Researcher: The target is a NifB/NifX family molybdenum-iron cluster-binding protein from Thermococcus, possibly just one domain of it.

Target sequence: MRIIVSTERGGLDDRVNPAFGRAPTFTLVGVDDGHITKVQVVENPGYNQSRGAGVTAAQFCIDRGVDVVISGHFGPNSAAVLQAAGIKVTSASPTMTVEEAVKAFLRGELTTAVFRSGGGHGRSGGRG

Starting minibinder, 63 residues: SEEGEDEEMVVRAIMNNPAVPDGRKADALRQLAENATDPKVRRFYQRIYRKLVREIRRRRRAQ

This is the structural model for those sequences.
Amino acid sequence: MRIIVSTERGGLDDRVNPAFGRAPTFTLVGVDDGHITKVQVVENPGYNQSRGAGVTAAQFCIDRGVDVVISGHFGPNSAAVLQAAGIKVTSASPTMTVEEAVKAFLRGELTTAVFRSGGGHGRSGGRG
Amino acid sequence: SEEGEDEEMVVRAIMNNPAVPDGRKADALRQLAENATDPKVRRFYQRIYRKLVREIRRRRRAQ
Repeated sequence: MRIIVSTERGGLDDRVNPAFGRAPTFTLVGVDDGHITKVQVVENPGYNQSRGAGVTAAQFCIDRGVDVVISGHFGPNSAAVLQAAGIKVTSASPTMTVEEAVKAFLRGELTTAVFRSGGGHGRSGGRG
Repeated sequence: SEEGEDEEMVVRAIMNNPAVPDGRKADALRQLAENATDPKVRRFYQRIYRKLVREIRRRRRAQ
């Protein structure tokens, strides 16, 4: 299983970034048999985009073959692109570390974001 | 749009992904239209959705 967590500097001890598309880095976490086996920090190509940060970041996750994305918040456009690709879109508190968020996900303690029909109140992918 | 994205960028990301099945593409376009607050944006996604559904039906009949 491959998990991306949005981060600032990256690594297991860094915190979940509050924003997905403009997070400075992504921390890629490999999980085998419920255990963290690999950790890699990469720059988020969306971070420095003048336009389309969320879509660029989502496409990067798709190209990396990830199964799950964890961030503090997702916009409706990036969430739609990720979900279309079959990627699980998951929110975690920015007070959690990467390791805490990954372990909480594996224990089923995080809520997978669900974007419902009926229009939105804003850009965050809520219901209308 | 969030983070400066326009609708064309979103559609390209969904439609040009070969790993995404046609049904998931259609679902994503429907959700984007339903969640759009600007009627022009909603109509844009609805138009792309209808075009996709017609193309899916064409391909299924040709098979």

Where does the binder sit?

Modeller: Against a helical surface that includes the target's V55, N77, A80, V81 and A84, and a neighbouring loop carrying R51 and G52. Every structure and binding effect we discuss is computed, not measured.

Researcher: The binder's E34, in helix 2, only grazes the target's G119. What does E34R do to the interaction?

Modeller: Nothing notable; it is predicted to hold. The arginine finds no lasting contact, which suggests this position is too peripheral for its charge to matter. The starting design remains the parent sequence, the one each mutant is built on and compared with.

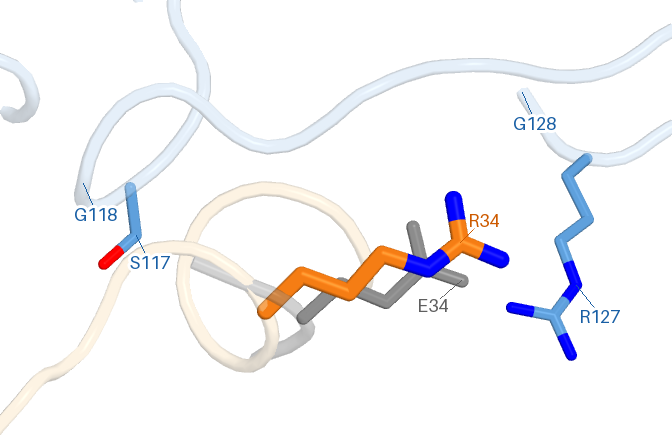
E34R near the target's S117, G118, R127 and G128, with the old side chain gray, the new one orange and target residues blue. These views use one predicted model apiece and draw its polar contacts as dashes; the text goes by what most predictions agree on, which may be fewer bonds.

Researcher: E2, in the binder's N-terminal loop, has no stable contact with the target. Is E2D something I'd regret ordering, binding-wise?

Modeller: Not really; predicted binding is about the same. The shorter aspartate keeps the charge and rests against the target's N77, but that seems to add little, so E2 stays.

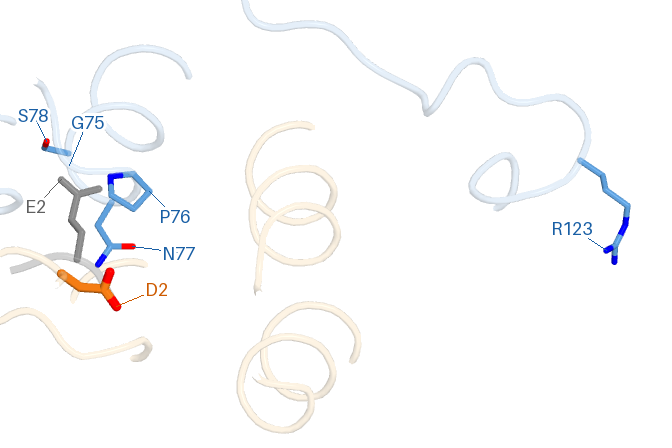
E2D with the target's G75, P76, N77, S78 and R123.

Researcher: The binder's N17, in the loop after helix 1, brushes the target's I62 and A85. Could N17D boost affinity?

Modeller: No, it likely reduces binding sharply, and the mutant cannot be placed on the target with confidence. Aspartate is nearly the same shape as asparagine, so I suspect the charge: a carboxylate would give up water beside nonpolar side chains that offer nothing in return.

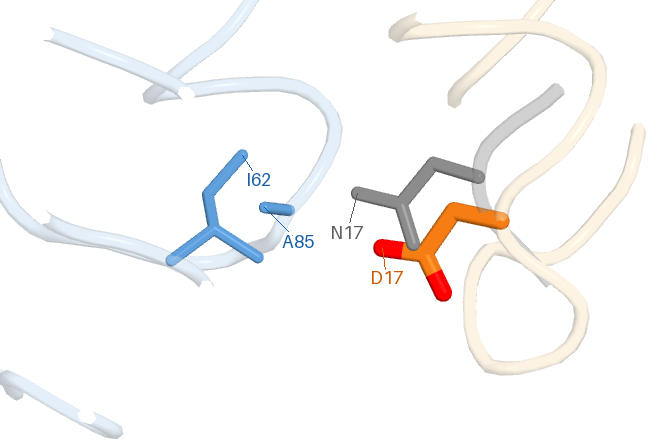
N17D with the target's I62 and A85.

Researcher: Back in the N-terminal loop, the binder's E3 forms a backbone-to-backbone hydrogen bond with the target's G52. What happens to binding in the E3D mutant?

Modeller: It likely stays put. D3 makes only glancing contact with the target's R51, and the G52 bond no longer appears. Perhaps this flexible end can rearrange at little cost. The parent sequence keeps E3.

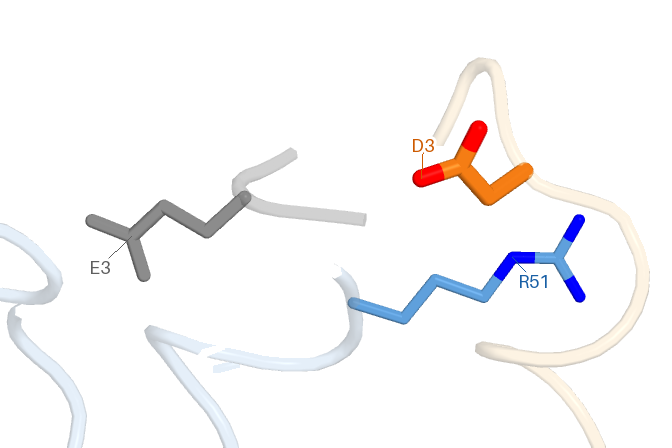
E3D beside the target's R51, with the old binder laid onto the new pose.

Researcher: L32, in the binder's helix 2, lies against the target's A80. Is L32A worth synthesizing if my goal is tighter binding?

Modeller: No, it probably binds far worse. A32 makes no lasting contact, and a new one between the binder's A28 and the target's A84 doesn't compensate. A80 offers only a methyl group, so the binder probably has to supply the reach, as leucine does.

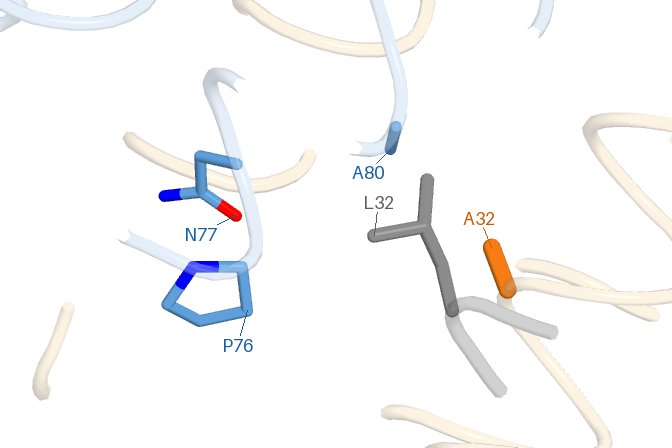
L32A with the target's P76, N77 and A80.

Researcher: The binder's D6, just before helix 1, forms a salt bridge with the target's R51. Should D6W be considered a gain-of-binding mutant?

Modeller: No, the prediction is a large loss, with no reliable bound arrangement. Tryptophan cannot pair with the arginine's charge, and its bulk may also be hard to fit beside the target's loop.

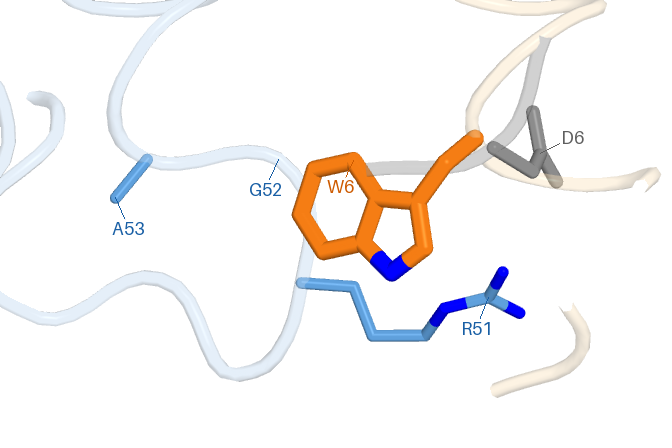
D6W near the target's R51, G52 and A53, with the mutant laid onto the earlier design's pose.

Researcher: I14, in the binder's helix 1, nestles against the target's V81 and A84. What does I14W do to the interaction?

Modeller: It is predicted to loosen it greatly, leaving the binder's position uncertain. Tryptophan is hydrophobic too, but its broad, rigid ring is probably too large for the space against that helix.

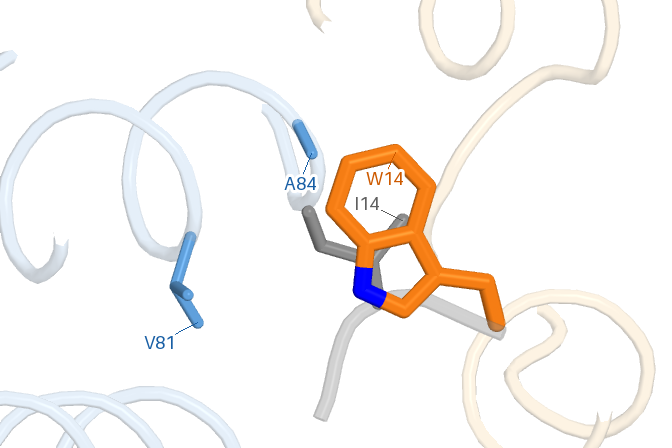
I14W with the target's V81 and A84, the mutant laid onto the earlier design's pose.

Researcher: R24, in the binder's helix 2, hydrogen-bonds to the backbone of the target's A84 and leans on A84 and G86. Would I regret ordering R24L?

Modeller: Not really; binding is expected to be about level. Leucine keeps the packing on A84 while giving up the hydrogen bond and the G86 contact, so arginine's charge and length seem dispensable. With no gain, the parent sequence is unchanged.

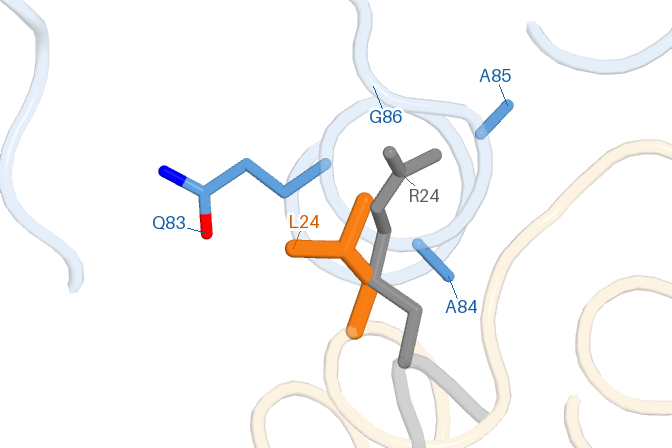
R24L with the target's Q83, A84, A85 and G86.

Researcher: The binder's V10, in helix 1, sits against the target's N77. Could V10L boost affinity?

Modeller: No, it likely weakens binding a great deal, and no convincing complex emerges. Leucine is just one carbon larger, but it branches farther out. My inference is that the space at N77 suits only a compact side chain.

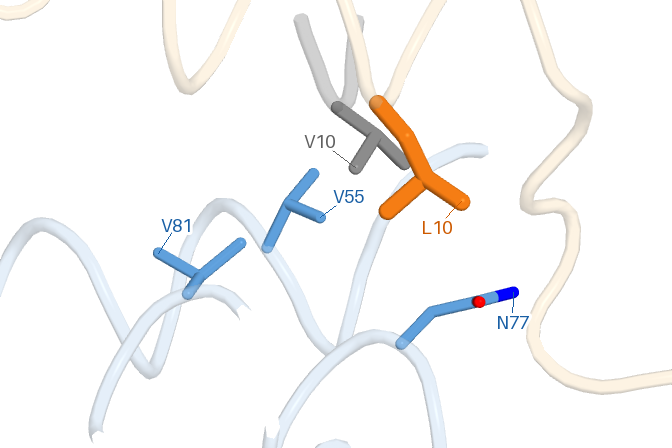
V10L with the target's V55, N77 and V81.

Researcher: Returning to the binder's I14, against the target's V81 and A84, what happens to binding with I14T?

Modeller: It likely drops steeply, again without a trustworthy binding position. Threonine keeps the beta branch but is smaller and brings a hydroxyl to a nonpolar patch. Taken with I14W, that suggests the position needs both hydrophobicity and the right size.

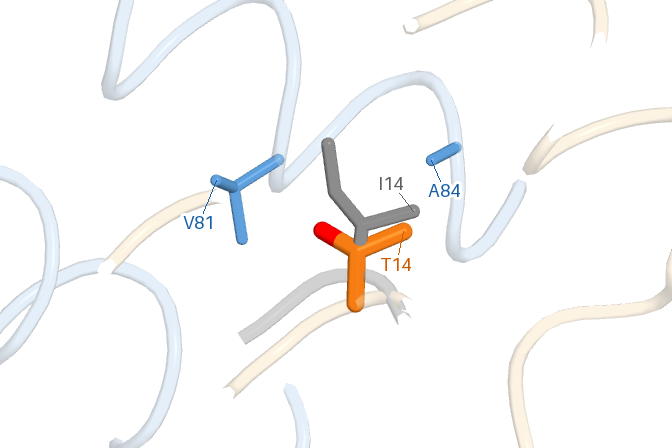
I14T with the target's V81 and A84, the mutant laid onto the earlier design's pose.

Researcher: V20, in the loop between the binder's first two helices, touches the target's A84 and A85. Is V20I worth synthesizing for tighter binding?

Modeller: Yes, likely worth it, as predicted binding improves. I20 touches the same alanines, while the binder's I14 loses its contact with A84. The extra carbon may fit a little more snugly, but the contacts don't establish why it helps. V20I joins the parent sequence.

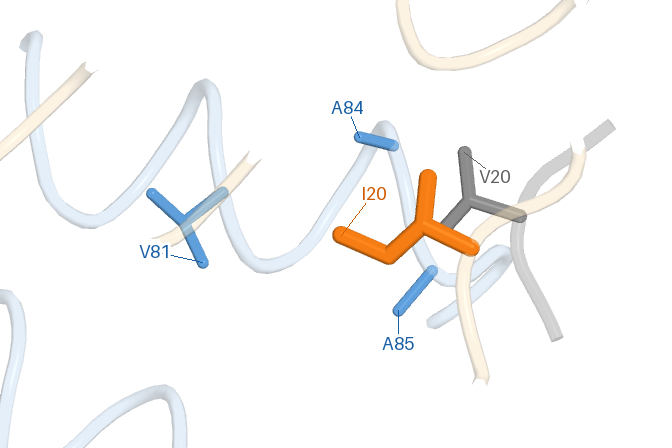
V20I with the target's V81, A84 and A85.

Researcher: In that background, take the binder's L32 again, resting on the target's A80. Should L32G count as a gain-of-binding mutant?

Modeller: No, it is predicted to lose binding heavily. G32 has no lasting contact and the binder shifts. Its I14 regains the target's A84, but its N35 loses a backbone hydrogen bond to the target's S117. As with alanine, the missing leucine bulk is the likely cause, and glycine may also destabilize the helix.

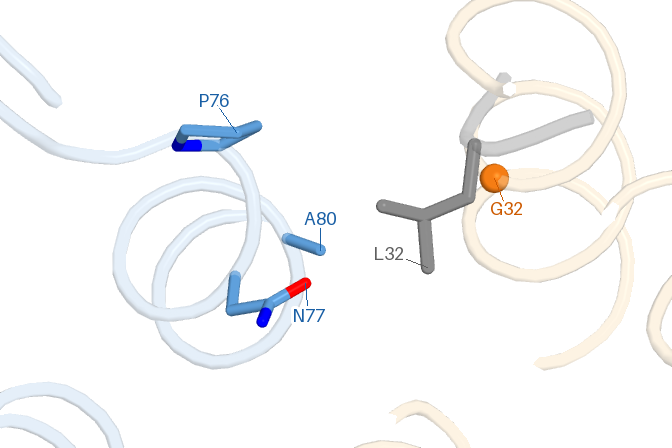
L32G with the target's P76, N77 and A80.

Researcher: In the current parent sequence, R24 simply rests on the target's A84. What does R24N do to the interaction?

Modeller: It is predicted to tighten it. N24 keeps that packing and hydrogen-bonds to the A84 backbone, although the binder's N35 loses its bond to S117. A short amide may hold such a bond more readily than a long, mobile arginine. That is tentative, since R24L dropped the bond at no apparent cost. R24N is carried forward alongside V20I.

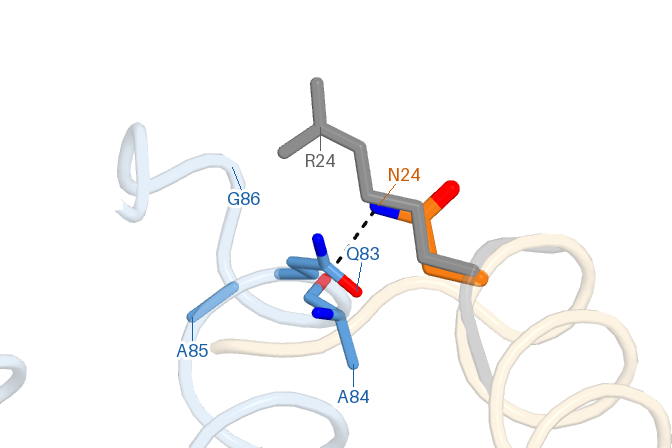
R24N with the target's Q83, A84, A85 and G86.

Researcher: N16, at the end of the binder's helix 1, makes no consistent target contact. Is N16G an order I'd regret?

Modeller: Not really; computed binding barely moves. Glycine makes no contact either. The neighbouring N17 loses a hydrogen bond it has in the parent sequence, to the target's Q59, so that bond seems to matter little. N16 stays.

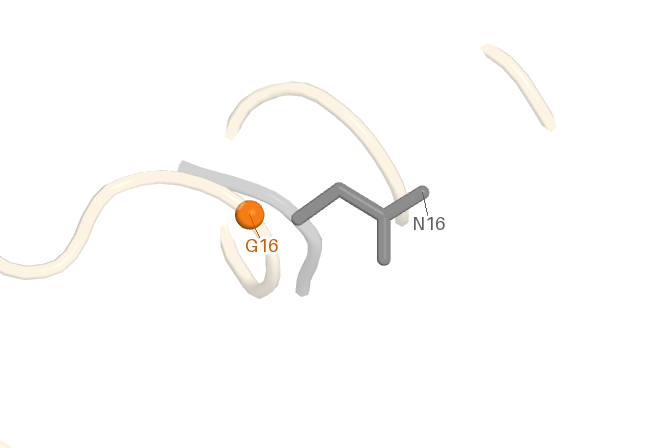
N16G, with no target residue close enough to be drawn.

Researcher: The binder's A28, in helix 2, just skims the target's A80 and A84. Could A28M boost affinity?

Modeller: No, it likely reduces binding severely. Methionine reaches the target's A80, Q83, A84 and F115, but the binder shifts. Its E3 gains hydrogen bonds at the target's G21 and R22, and its E5 trades a hydrogen bond with N77 for simple packing. The long side chain probably wedges the surfaces out of register, so more contacts needn't mean a better fit.

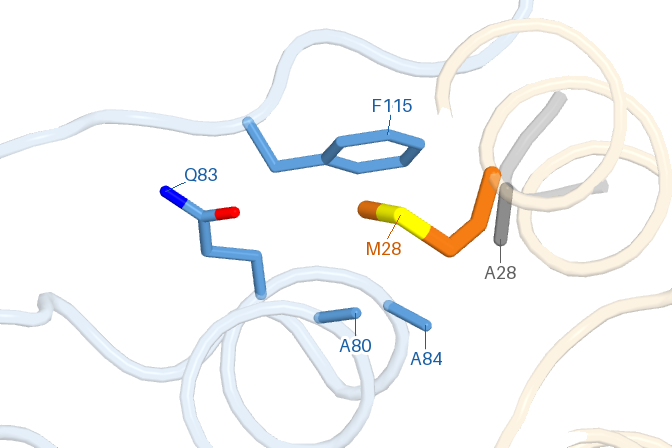
A28M with the target's A80, Q83, A84 and F115, the old binder laid onto the new pose.

Researcher: The binder's I20 lies against the target's A84 and A85. What happens to binding in the I20T mutant?

Modeller: It likely stays about level. Threonine keeps A84 but not A85, and the binder's I14 picks up A84 again. The binder's M9 also leaves the target's R51, and the N17 bond to Q59 goes. Tolerance of a smaller, polar residue means hydrophobic bulk alone can't explain the V20I result. I20 stays.

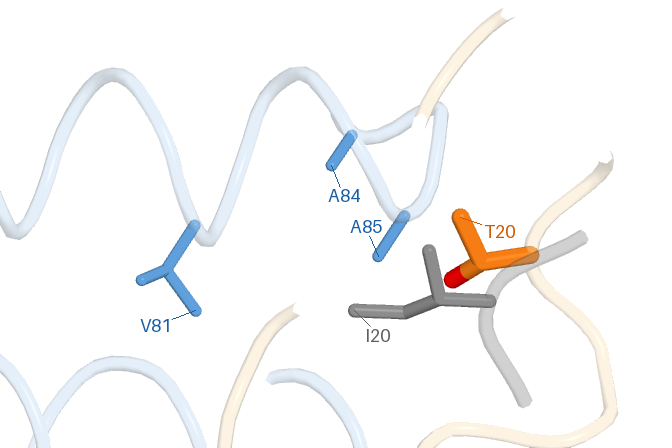
I20T with the target's V81, A84 and A85.

Researcher: F44, in the binder's helix 3, has no regular contact with the target. Is F44L worth synthesizing for tighter binding?

Modeller: Yes, probably; the prediction improves. L44 doesn't engage the target either, so contacts don't explain the gain. Leucine might let the binder's own helices settle more favorably, but that is conjecture. F44L enters the parent sequence.

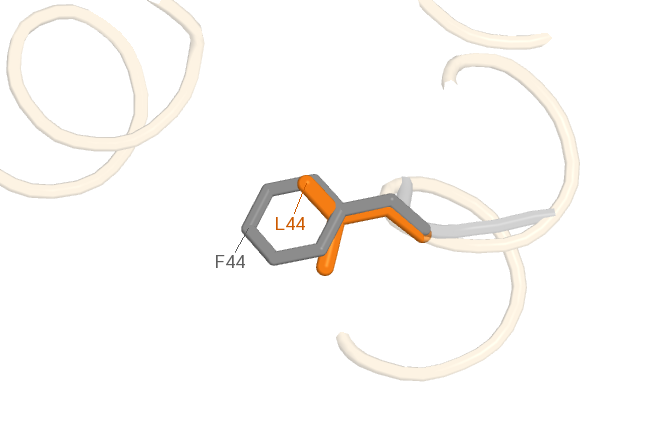
F44L, with the old binder laid onto the new pose and no target residue near enough to draw.

Researcher: The binder's D6 still forms its salt bridge with the target's R51. Should D6E be considered a gain-of-binding mutant?

Modeller: No, it loses predicted binding. E6 instead touches the target's G52 and hydrogen-bonds to N77, and the binder shifts. Its M9 gains G52 and its A13 gains V81. Its E5 takes over R51 but loses its packing on G52 and G54 and its hydrogen bond to the G54 backbone. The charge is preserved, so the extra length probably puts the loop out of position.

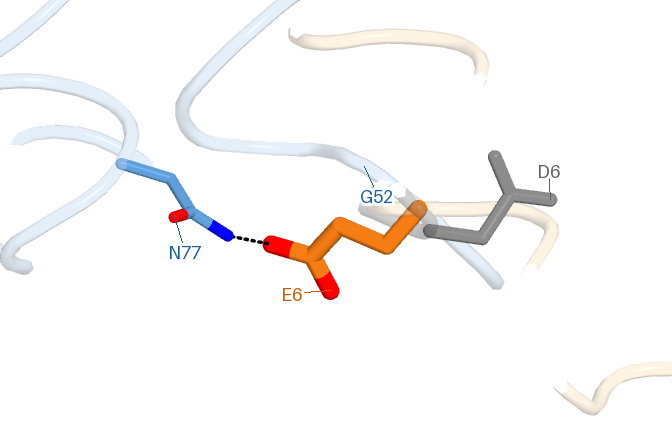
D6E with the target's G52 and N77, the old binder laid onto the new pose.

Researcher: Which design comes out best overall?

Modeller: The one carrying V20I, R24N and F44L. It is predicted to bind far better than the start, with a confidently modelled interface.

Final sequence: SEEGEDEEMVVRAIMNNPAIPDGNKADALRQLAENATDPKVRRLYQRIYRKLVREIRRRRRAQ

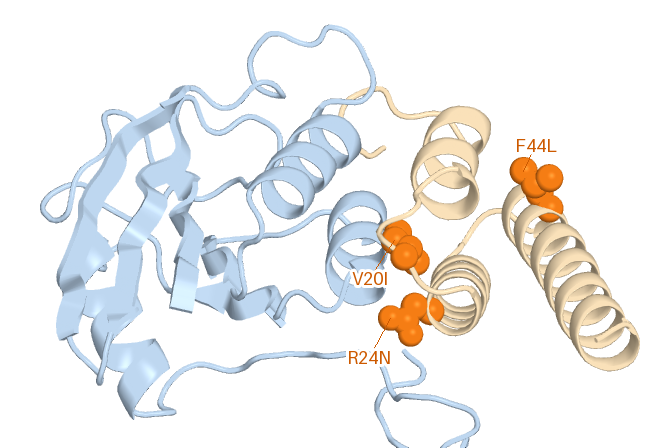
The whole final complex, with the target pale blue, the binder pale orange and side chains that differ from the start as orange spheres.

Researcher: So what does this target want from a binder?

Modeller: The predictions favor closely sized nonpolar side chains against its helical surface: the binder's V10 on N77, I14 on V81 and L32 on A80, with a small residue at 28. Near the target's A84 and A85, they favor isoleucine at binder position 20, though threonine does about as well, and asparagine at 24 for the A84 backbone. Away from the interface, leucine is preferred over phenylalanine at 44.

At the target's loop, they favor an acidic segment, with the binder's D6 paired to R51. The binder's E5 bonds to the backbone of G54 and V55, and its E3 pairs with R22 in the final model, though aspartate was tolerated at 3 earlier. The changes to avoid, going by these predictions, are extra bulk at binder positions 10, 14 and 28, a small polar residue at 14, a trimmed side chain at 32, a negative charge at 17, and a longer or aromatic residue at 6.